# Side-chain replacements in a nanobody against a DUF4189 domain

An exposed β-strand poses a double chemical problem: its backbone needs hydrogen-bond partners, while the side chains around it need a complementary surface. The site on this DUF4189 domain-containing protein from Hyphomicrobiales combines such a strand with aliphatic, aromatic and polar neighbors. All structures here are modeled, so every binding effect is a prediction rather than a measurement.

Target: MGKAMARFGLKRFLFVLGFMVALGSASAQAQGQFGALSLSPEGAWGYSASFATIDIAQDRAVEECRKYGKGCQIVRVFQNVCVAVARNEDSKNVIVNWVSGYNAAERTRRALANCRNDGGTDCRILKEFCTGDAR

Starting nanobody: QVQLQESGGGLVQAGGSLRLSCAASGSIGGIIFDGWYRQAPGKQRELVAAIFSRVTTVYANSVKGRFTISRDNAANTVYLQMNSLKPEDTAVYYCNVWTLLNPSALIAYWGQGTQVTVSS

Here is the predicted structure of the unmutated complex.
């Protein structure tokens, strides 16, 4: 029964490298407590985590978003927190919510509820990430 | 509930001009982005012009010098002045407005689109 070890290690490294980003990507560098979220009106997005300064975190988030869309802009900076981002997947209007703090289950629940309460339909978790040493 | 309505599209000869308007039906606060996109049949929607943070304008290279985006806050309306139109500008044009509802939430509103057809 080696399933737990392989699943744990592979899952962590694969998701950090951001291969599952359809409209955005992730950058992970050691050190620093700052991360950022960038979004475009076209649905592209990018994020950054664990950078030493806000300016670097923002530049990297925008750079990642710009790989997939135009009009990328910073919507939030995070410091040493975990974040859940929810977005509606089916509507004329794009609704994005993010929740930081709490435990993972609560972050996810709150992000989805906020997306629905703001009028989103078919709200889904877009990304979950942690900045700095937060877990 | 805010709704965006585009108007001003239509058929125009190459070299002509059109002015698109995008009026909001309700109050929009916290605007951080105004944009015009276009989509031709079989192509992806592309950004044409935008105003970031109510100050900085950006244009697609293909329209730079010919198109001008502006906003009238009192009228809750964003405009796209299109001059020197080319057949390649034929598309459905959509307006898009982004607002921050609060520090943790963003809404992007889209209009329904207005057709622009440029004949040679």
């Amino acid at each position: 029964m080696g399933k737990a070890m392989a699943r744990f290690g592979l899952k962590r490294f694969l998701f950090v490298l951001g291969f599952m980003v359809a409209l955005g990507s992730a950058s992970a560098q050691a050190q620093g407590q700052f991360g950022a979220l960038s979004l475009s009106p076209e649905g592209a997005w990018g994020y950054s985590a664990s950078f030493a300064t806000i300016d670097i975190a923002q530049d990297r988030a925008v750079e990642e978003c710009r790989k997939y869309g135009k009009g990328c802009q910073i919507v939030r900076v995070f410091q040493n927190v975990c974040v859940a981002v929810a977005r509606n997947e089916d509507s004329k209007n794009v609704i994005v919510n993010w929740v930081s703090g709490y435990n993972a289950a609560e972050r996810t629940r709150r992000a989805l509820a906020n997306c629905r309460n703001d009028g989103g339909t078919d709200c889904r978790i877009l990304k979950e990430f942690c900045t700095g040493d937060a877990r | 509930q805010v709704q965006l309505q585009e108007s001003g599209g239509g058929l125009v000869q190459a070299g002509g001009s059109l002015r698109l308007s995008c009026a909001a039906s309700g109050s929009i606060g916290g605007i951080i982005f105004d944009g015009w996109y276009r989509q031709a049949p079989g192509k992806q929607r592309e950004l044409v012009a935008a105003i970031f943070s109510r100050v900085t304008t950006v244009y697609a290279n293909s329209v730079k010098g010919r198109f001008t985006i502006s906003r009238d806050n009192a009228a809750n309306t964003v405009y796209l002045q299109m001059n020197s139109l080319k057949p390649e500008d034929t598309a459905v044009y959509y307006c898009n407005v982004w607002t921050l509802l609060n520090p943790s939430a963003l809404i992007a509103y889209w209009g329904q689109g207005t057709q622009v057809t440029v004949s040679s």

Numbering is sequential along each chain, not by an antibody scheme. The binder's CDR3 pairs with the backbone of target Val94, Val96 and Trp98, while CDR1, CDR2 and framework residues meet the patch around target Pro41 and Gln73. Every replacement is in the binder, and each mutant is compared with the parent sequence, the best design up to that point.

## p.Phe33Leu, p.Leu106Met and p.Ile107Thr

Binder Phe33 in CDR1 rests against target Pro41 and Gln73. In CDR3, Leu106 contacts target Val75 and Trp98 and pairs with the Val96 backbone, while Ile107 covers target Ile95.

Against the target, this mutant is predicted to perform far worse than the parent sequence. The model cannot place it reliably, and no single replacement can be blamed.

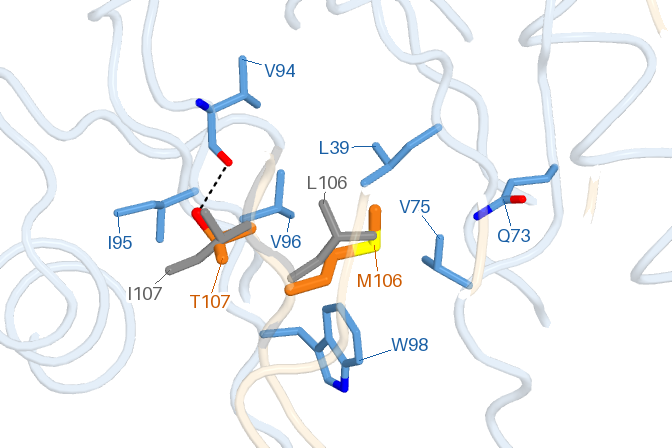
p.Leu106Met and p.Ile107Thr near target Val75, Ile95 and Trp98, with old side chains gray, new ones orange and target residues blue. The close-ups each come from a single predicted structure, whose polar contacts are dashed; the discussion ignores those that don't recur across predictions.

## p.Ile32Leu, p.Phe52Leu and p.Ser104Ala

Binder Ile32 (CDR1) grazes target Gln73, and Phe52 (CDR2) leans on it. Ser104 (CDR3) lies against target Trp98 and pairs with its backbone.

Effect on affinity: none expected, and the parent sequence stays. Leu32 brushes target Val75, Leu52 and Ala104 keep their predecessors' contacts, and binder Trp110 loses its backbone hydrogen bond to target Asn93. Neither the ring at 52 nor the hydroxyl at 104 seems essential.

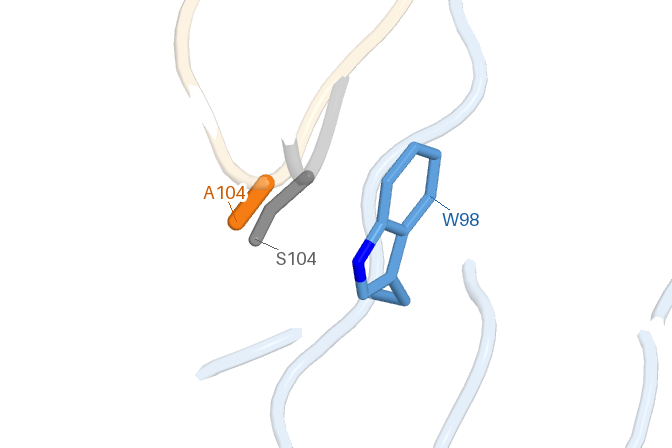
p.Ser104Ala beside target Trp98.

## p.Ile107Asp

Binder Ile107 makes a hydrophobic contact with target Ile95. This mutant is predicted to bind far more weakly than the parent sequence, and no dependable pose emerges. A short carboxylate probably covers Ile95 poorly and is costly to desolvate there.

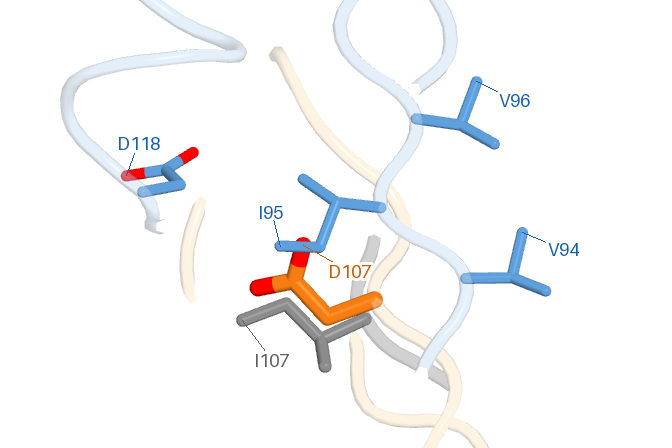
p.Ile107Asp, overlaid on the parent's pose, near target Val94, Ile95 and Val96.

## p.Leu106Thr

Binder Leu106 sits against target Val75 and Trp98, its backbone paired with Val96. The mutant is predicted to perform far better and becomes the parent sequence.

Thr106 keeps the pairing and the Trp98 contact but gives up Val75. Binder Ala108 gains target Pro41, while binder Phe33 loses Gln73 and Tyr37 loses Pro41. A smaller side chain that favors extended backbone may let the strands settle together more comfortably.

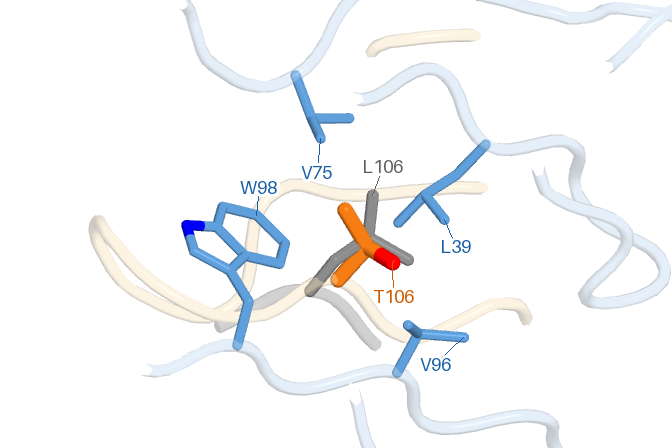
p.Leu106Thr among target Leu39, Val75, Val96 and Trp98.

## p.Ser104Leu, p.Ala105Asn and p.Ile107Phe

Binder Ser104 now hydrogen-bonds through its backbone to target Asn97 as well as Trp98. Ala105 touches target Asn97, and Ile107 touches Ile95.

Expected effect on affinity: strongly detrimental, with no trustworthy pose. All three side chains grow, which may crowd the paired strands, but their effects cannot be separated.

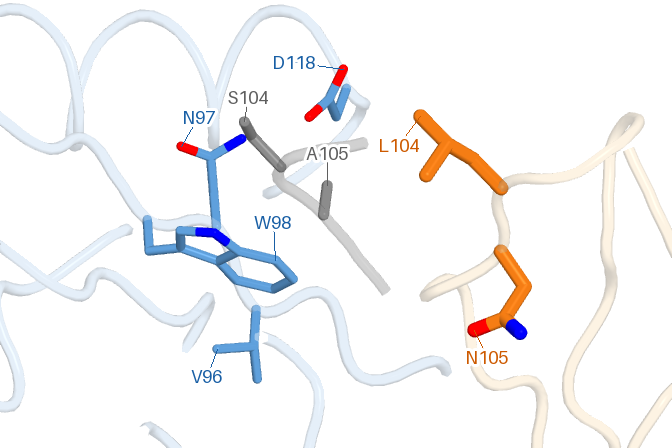
p.Ser104Leu and p.Ala105Asn, overlaid on the parent's pose, near target Asn97, Trp98 and Asp118.

## p.Asn102Thr, p.Pro103Phe and p.Ala105Val

In CDR3, Asn102 just reaches target Asp118, Pro103 skims Arg76 and Trp98, and Ala105 meets Asn97. This mutant is computed to bind far more weakly than the parent sequence, and its placement is uncertain. Added bulk or altered loop geometry could be responsible.

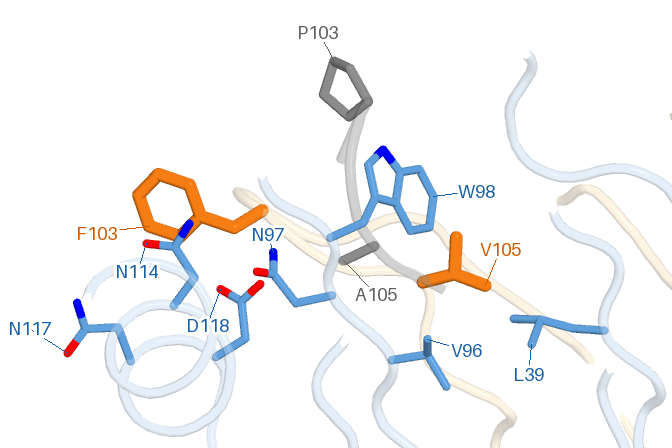
p.Ala105Val and p.Pro103Phe near target Asn97, Trp98 and Asp118.

## p.Thr106Ile

Binder Thr106 pairs with the target Val96 backbone and contacts Trp98. The mutant is predicted to perform far worse, so threonine stays.

Ile106 restores the leucine pattern: it reaches target Val75, binder Phe33 and Tyr37 regain their contacts, and Ala108 leaves target Pro41. Isoleucine is β-branched too, so branching alone cannot explain threonine's advantage. Smaller size or the hydroxyl is the likelier cause.

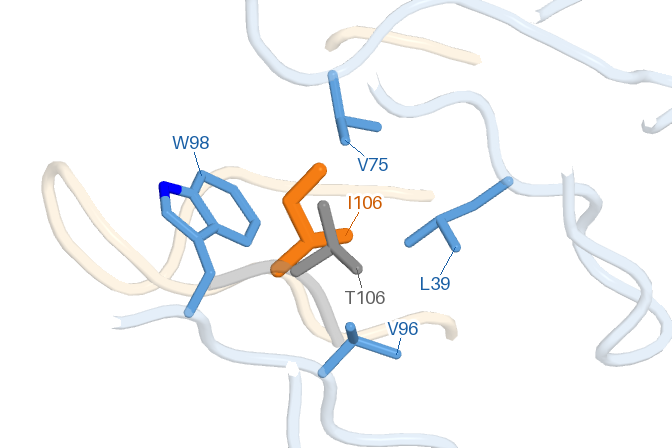
p.Thr106Ile among target Leu39, Val75, Val96 and Trp98.

## p.Trp98Phe

The binder's own Trp98, in CDR3, lies over target Leu39, Ser40, Pro41 and Gln73. Predicted effect on affinity: beneficial, making this the parent sequence.

Phe98 keeps those contacts. Binder Phe33 regains target Gln73, Leu100 reaches target Trp98, and Thr106 reaches target Leu39. The smaller ring apparently covers the same patch while letting its neighbors approach.

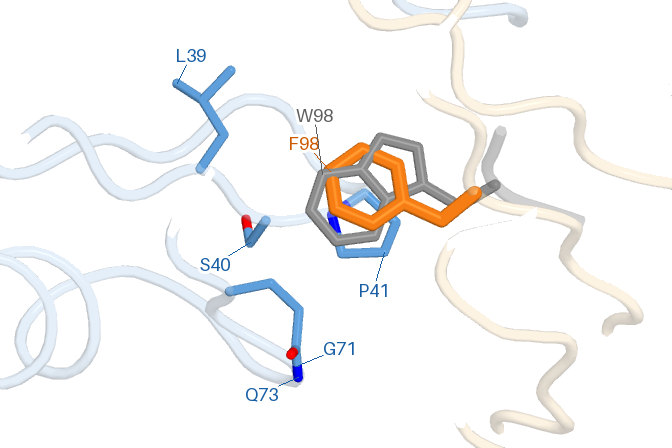
Binder p.Trp98Phe against target Leu39, Ser40, Pro41 and Gln73.

## p.Ile107Lys

Binder Ile107 still rests on target Ile95. This mutant is predicted to bind far more weakly than the parent sequence.

Lys107 keeps that contact, presumably through its methylenes, but binder Trp110 loses its backbone bond to target Asn93. A flexible, charged side chain may support the strand less well in this background, though the contacts hardly explain so large a drop.

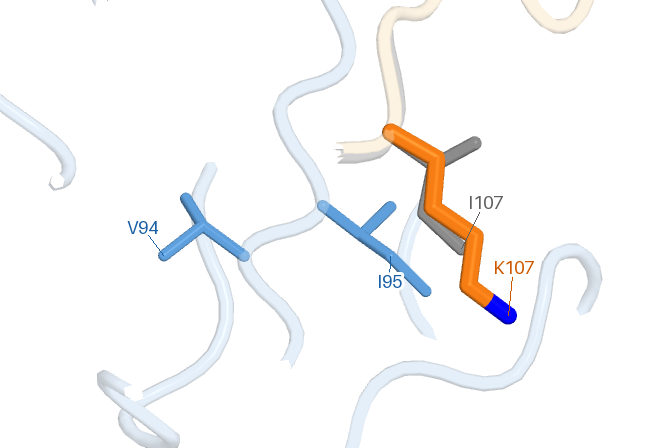
p.Ile107Lys beside target Val94 and Ile95.

## p.Ala105Pro

Binder Ala105 touches target Asn97 and sits between residues that pair with the target backbone. The mutant is expected to perform far worse than the parent sequence and has no reliable pose. Proline lacks an amide hydrogen and restricts backbone rotation, which probably disturbs the pairing on either side.

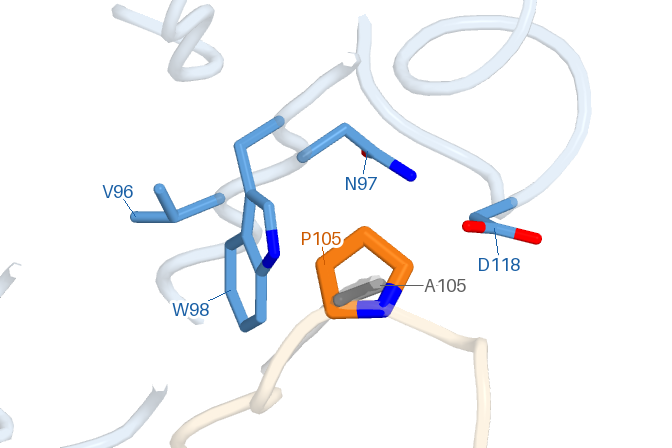
p.Ala105Pro, overlaid on the parent's pose, near target Val96, Asn97 and Trp98.

## p.Ala105Ser

Here a hydroxyl is added to the methyl that meets target Asn97. Effect on affinity: none expected, so alanine stays.

Ser105 hydrogen-bonds to target Asn97 and Asp118. The binder backbone gains a bond from Ser104 to Asn97 and loses one from Pro103 to target Arg76. The new bonds may merely repay the cost of displacing water.

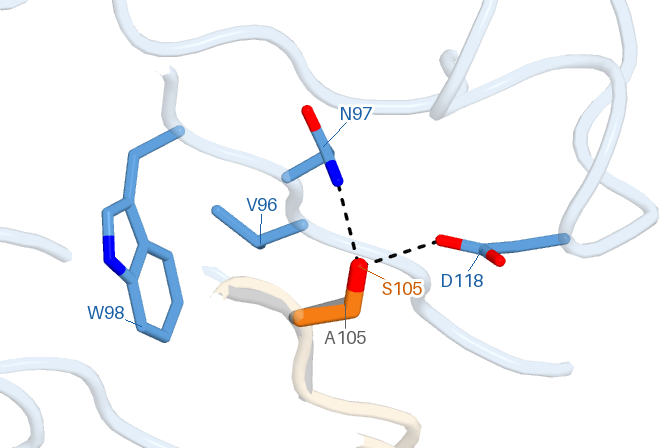
p.Ala105Ser near target Asn97 and Asp118.

## p.Pro103Glu

The backbone of binder Pro103 hydrogen-bonds to target Arg76. This mutant is predicted to bind about as strongly as the parent sequence and is not retained.

Glu103 bonds through its backbone to target Trp98 instead, forming no salt bridge with Arg76. Binder Tyr37 gains target Lys70, while Ala105 loses Asn97. The side chain at 103 seems to contribute little.

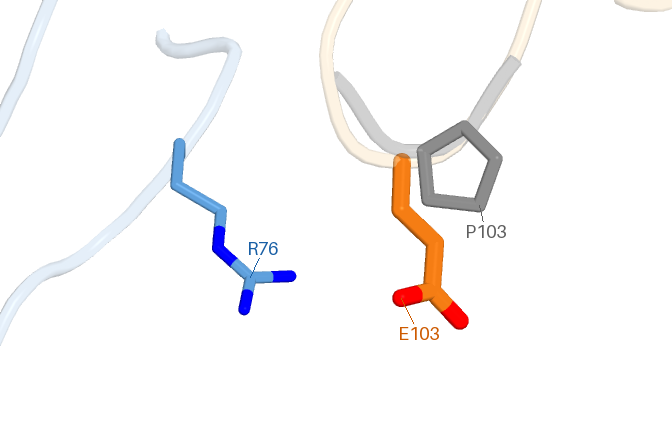
p.Pro103Glu near target Arg76.

## p.Phe33Leu, p.Phe52Ile and p.Leu100Phe

Binder Phe33 contacts target Pro41, Gly71 and Gln73, Phe52 contacts Gln73, and Leu100 in CDR3 contacts target Trp98. The mutant is predicted to perform better, and all three replacements enter the parent sequence.

Leu33 keeps only Gly71, Ile52 holds Gln73, and Phe100 spans target Val75 and Trp98. Binder Leu47 gains target Lys70 and Ile107 gains Asn93, while Phe98 loses Gln73 and Pro103 loses its Arg76 bond. Moving aromatic bulk toward the hydrophobic Val75 and Trp98 may help, but no replacement earns individual credit.

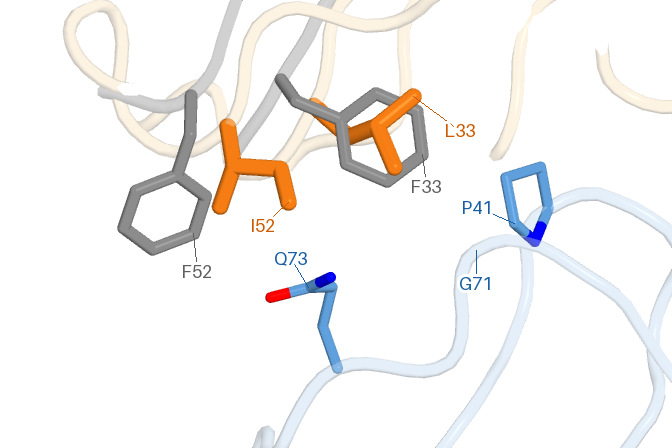
p.Phe33Leu and p.Phe52Ile near target Pro41, Gly71 and Gln73.

## p.Pro103Ser, p.Ala105Ser and p.Ile107Lys

Binder Pro103 lightly touches target Arg76 and Trp98, Ala105 meets Asn97, and Ile107 contacts Asn93 and Ile95. Effect on affinity: none expected, and the parent sequence stays.

Ser103 grazes target Trp98, Ser105 adds a hydrogen bond to Asp118, and the Ser104 backbone bonds to Asn97. Lys107 retains only Ile95. Lysine's earlier penalty thus appears to depend on context; the serines or the changed parent could offset it.

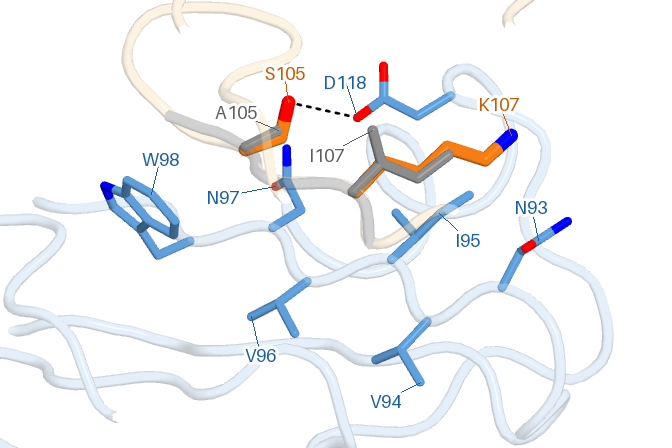
p.Ala105Ser and p.Ile107Lys along target Ile95 and Asn97, near Asp118.

## p.Ala105Ser in the current parent sequence

Binder Ala105, against target Asn97, is now replaced alone. This mutant is predicted to bind about as strongly as the parent sequence, which is kept.

Ser105 holds Asn97 and bonds to target Asp118, and the Ser104 backbone bonds to Asn97, while binder Leu47 loses target Lys70. Extra polar contacts again bring no evident benefit.

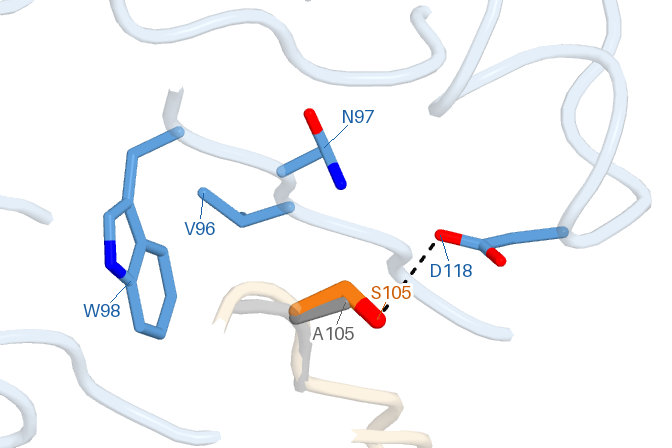
p.Ala105Ser beside target Asn97 and Asp118.

## p.Pro103Ser

Binder Pro103 lies at the fringe of target Arg76 and Trp98. The mutant is predicted to perform on par with the parent sequence and is not carried forward. Ser103 makes a backbone hydrogen bond to Arg76, and proline's rigidity appears dispensable.

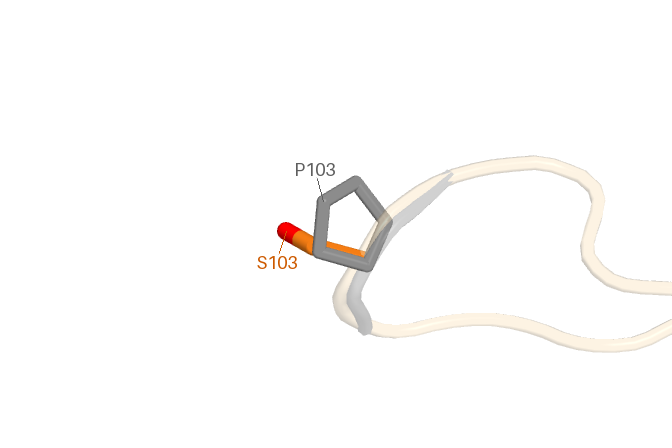
p.Pro103Ser, with no target residue close enough to be drawn.

## p.Leu33Ile, p.Phe100Leu and p.Ile107Phe

Binder Leu33 touches target Gly71, Phe100 covers Val75 and Trp98, and Ile107 contacts Asn93 and Ile95.

Expected effect on affinity: strongly detrimental, with no credible pose. Both mutants carrying Phe107 fare badly, suggesting that a ring fits poorly there, but neither isolates it.

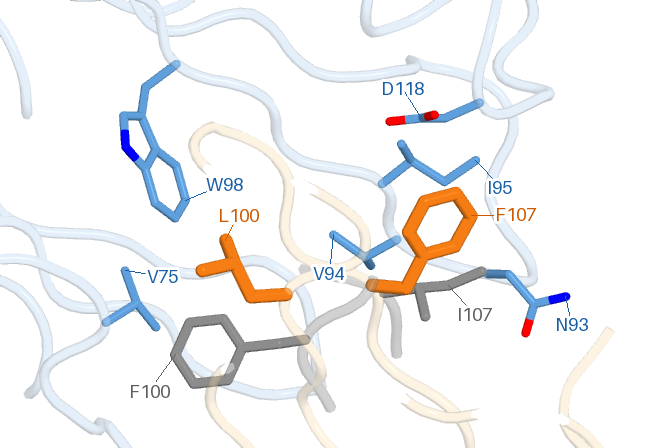
p.Ile107Phe and p.Phe100Leu near target Val75, Ile95 and Trp98.

## p.Ala108Thr

Binder Ala108 in CDR3 touches target Pro41 and pairs with the Val94 backbone. This mutant is predicted to bind about as strongly as the parent sequence, so alanine remains.

Thr108 keeps both interactions and hydrogen-bonds to the Pro41 backbone, while binder Asn96 loses contact with Pro41. The gain and loss may cancel.

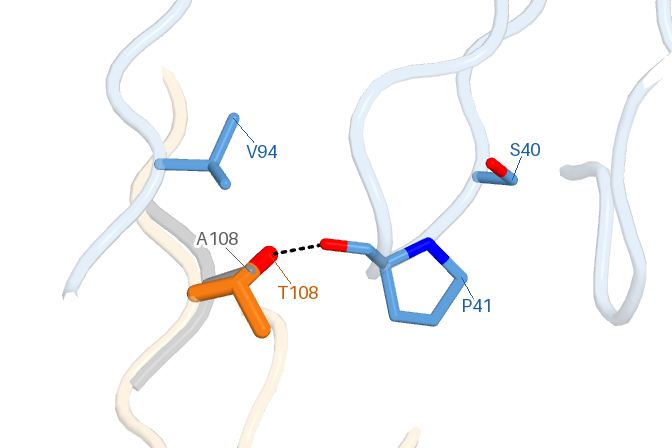
p.Ala108Thr near target Ser40, Pro41 and Val94.

## What the predictions favor

The best design carries p.Phe33Leu, p.Phe52Ile, p.Trp98Phe, p.Leu100Phe and p.Leu106Thr. It is predicted to bind far better than the starting nanobody, with a confidently modeled interface.

Best design: QVQLQESGGGLVQAGGSLRLSCAASGSIGGIILDGWYRQAPGKQRELVAAIISRVTTVYANSVKGRFTISRDNAANTVYLQMNSLKPEDTAVYYCNVFTFLNPSATIAYWGQGTQVTVSS

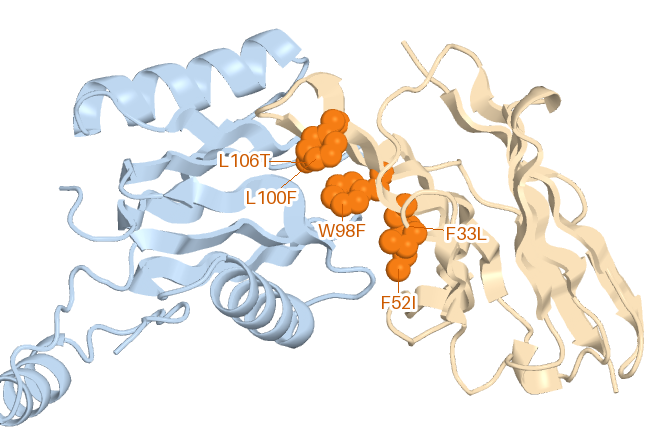
The whole complex, with the target pale blue, the binder pale orange and side chains that differ from the start as orange spheres.

The predictions favor a CDR3 strand whose positions 104, 106 and 108 pair with the backbone of target Trp98, Val96 and Val94. Threonine suits 106 far better than leucine or isoleucine. Small residues fit its neighbors: serine or alanine at 104 and 105, and alanine or threonine at 108. Isoleucine is the safest cover for target Ile95 at 107.

Around the strand, the models prefer phenylalanine to tryptophan at binder 98, over target Leu39, Ser40 and Pro41, with framework Tyr37 and Trp110 also flanking Pro41. Phe100 against target Val75 and Trp98 is favored together with aliphatic residues at 33 and 52.

The replacements to avoid are proline at 105, aspartate at 107 and, depending on context, lysine at 107. Bulky residues at 104, 105 and 107 are suspect, though tested only in combination. Added hydrogen bonds at 105 and 108 bring no predicted gain, so fit along the paired strands appears to matter more.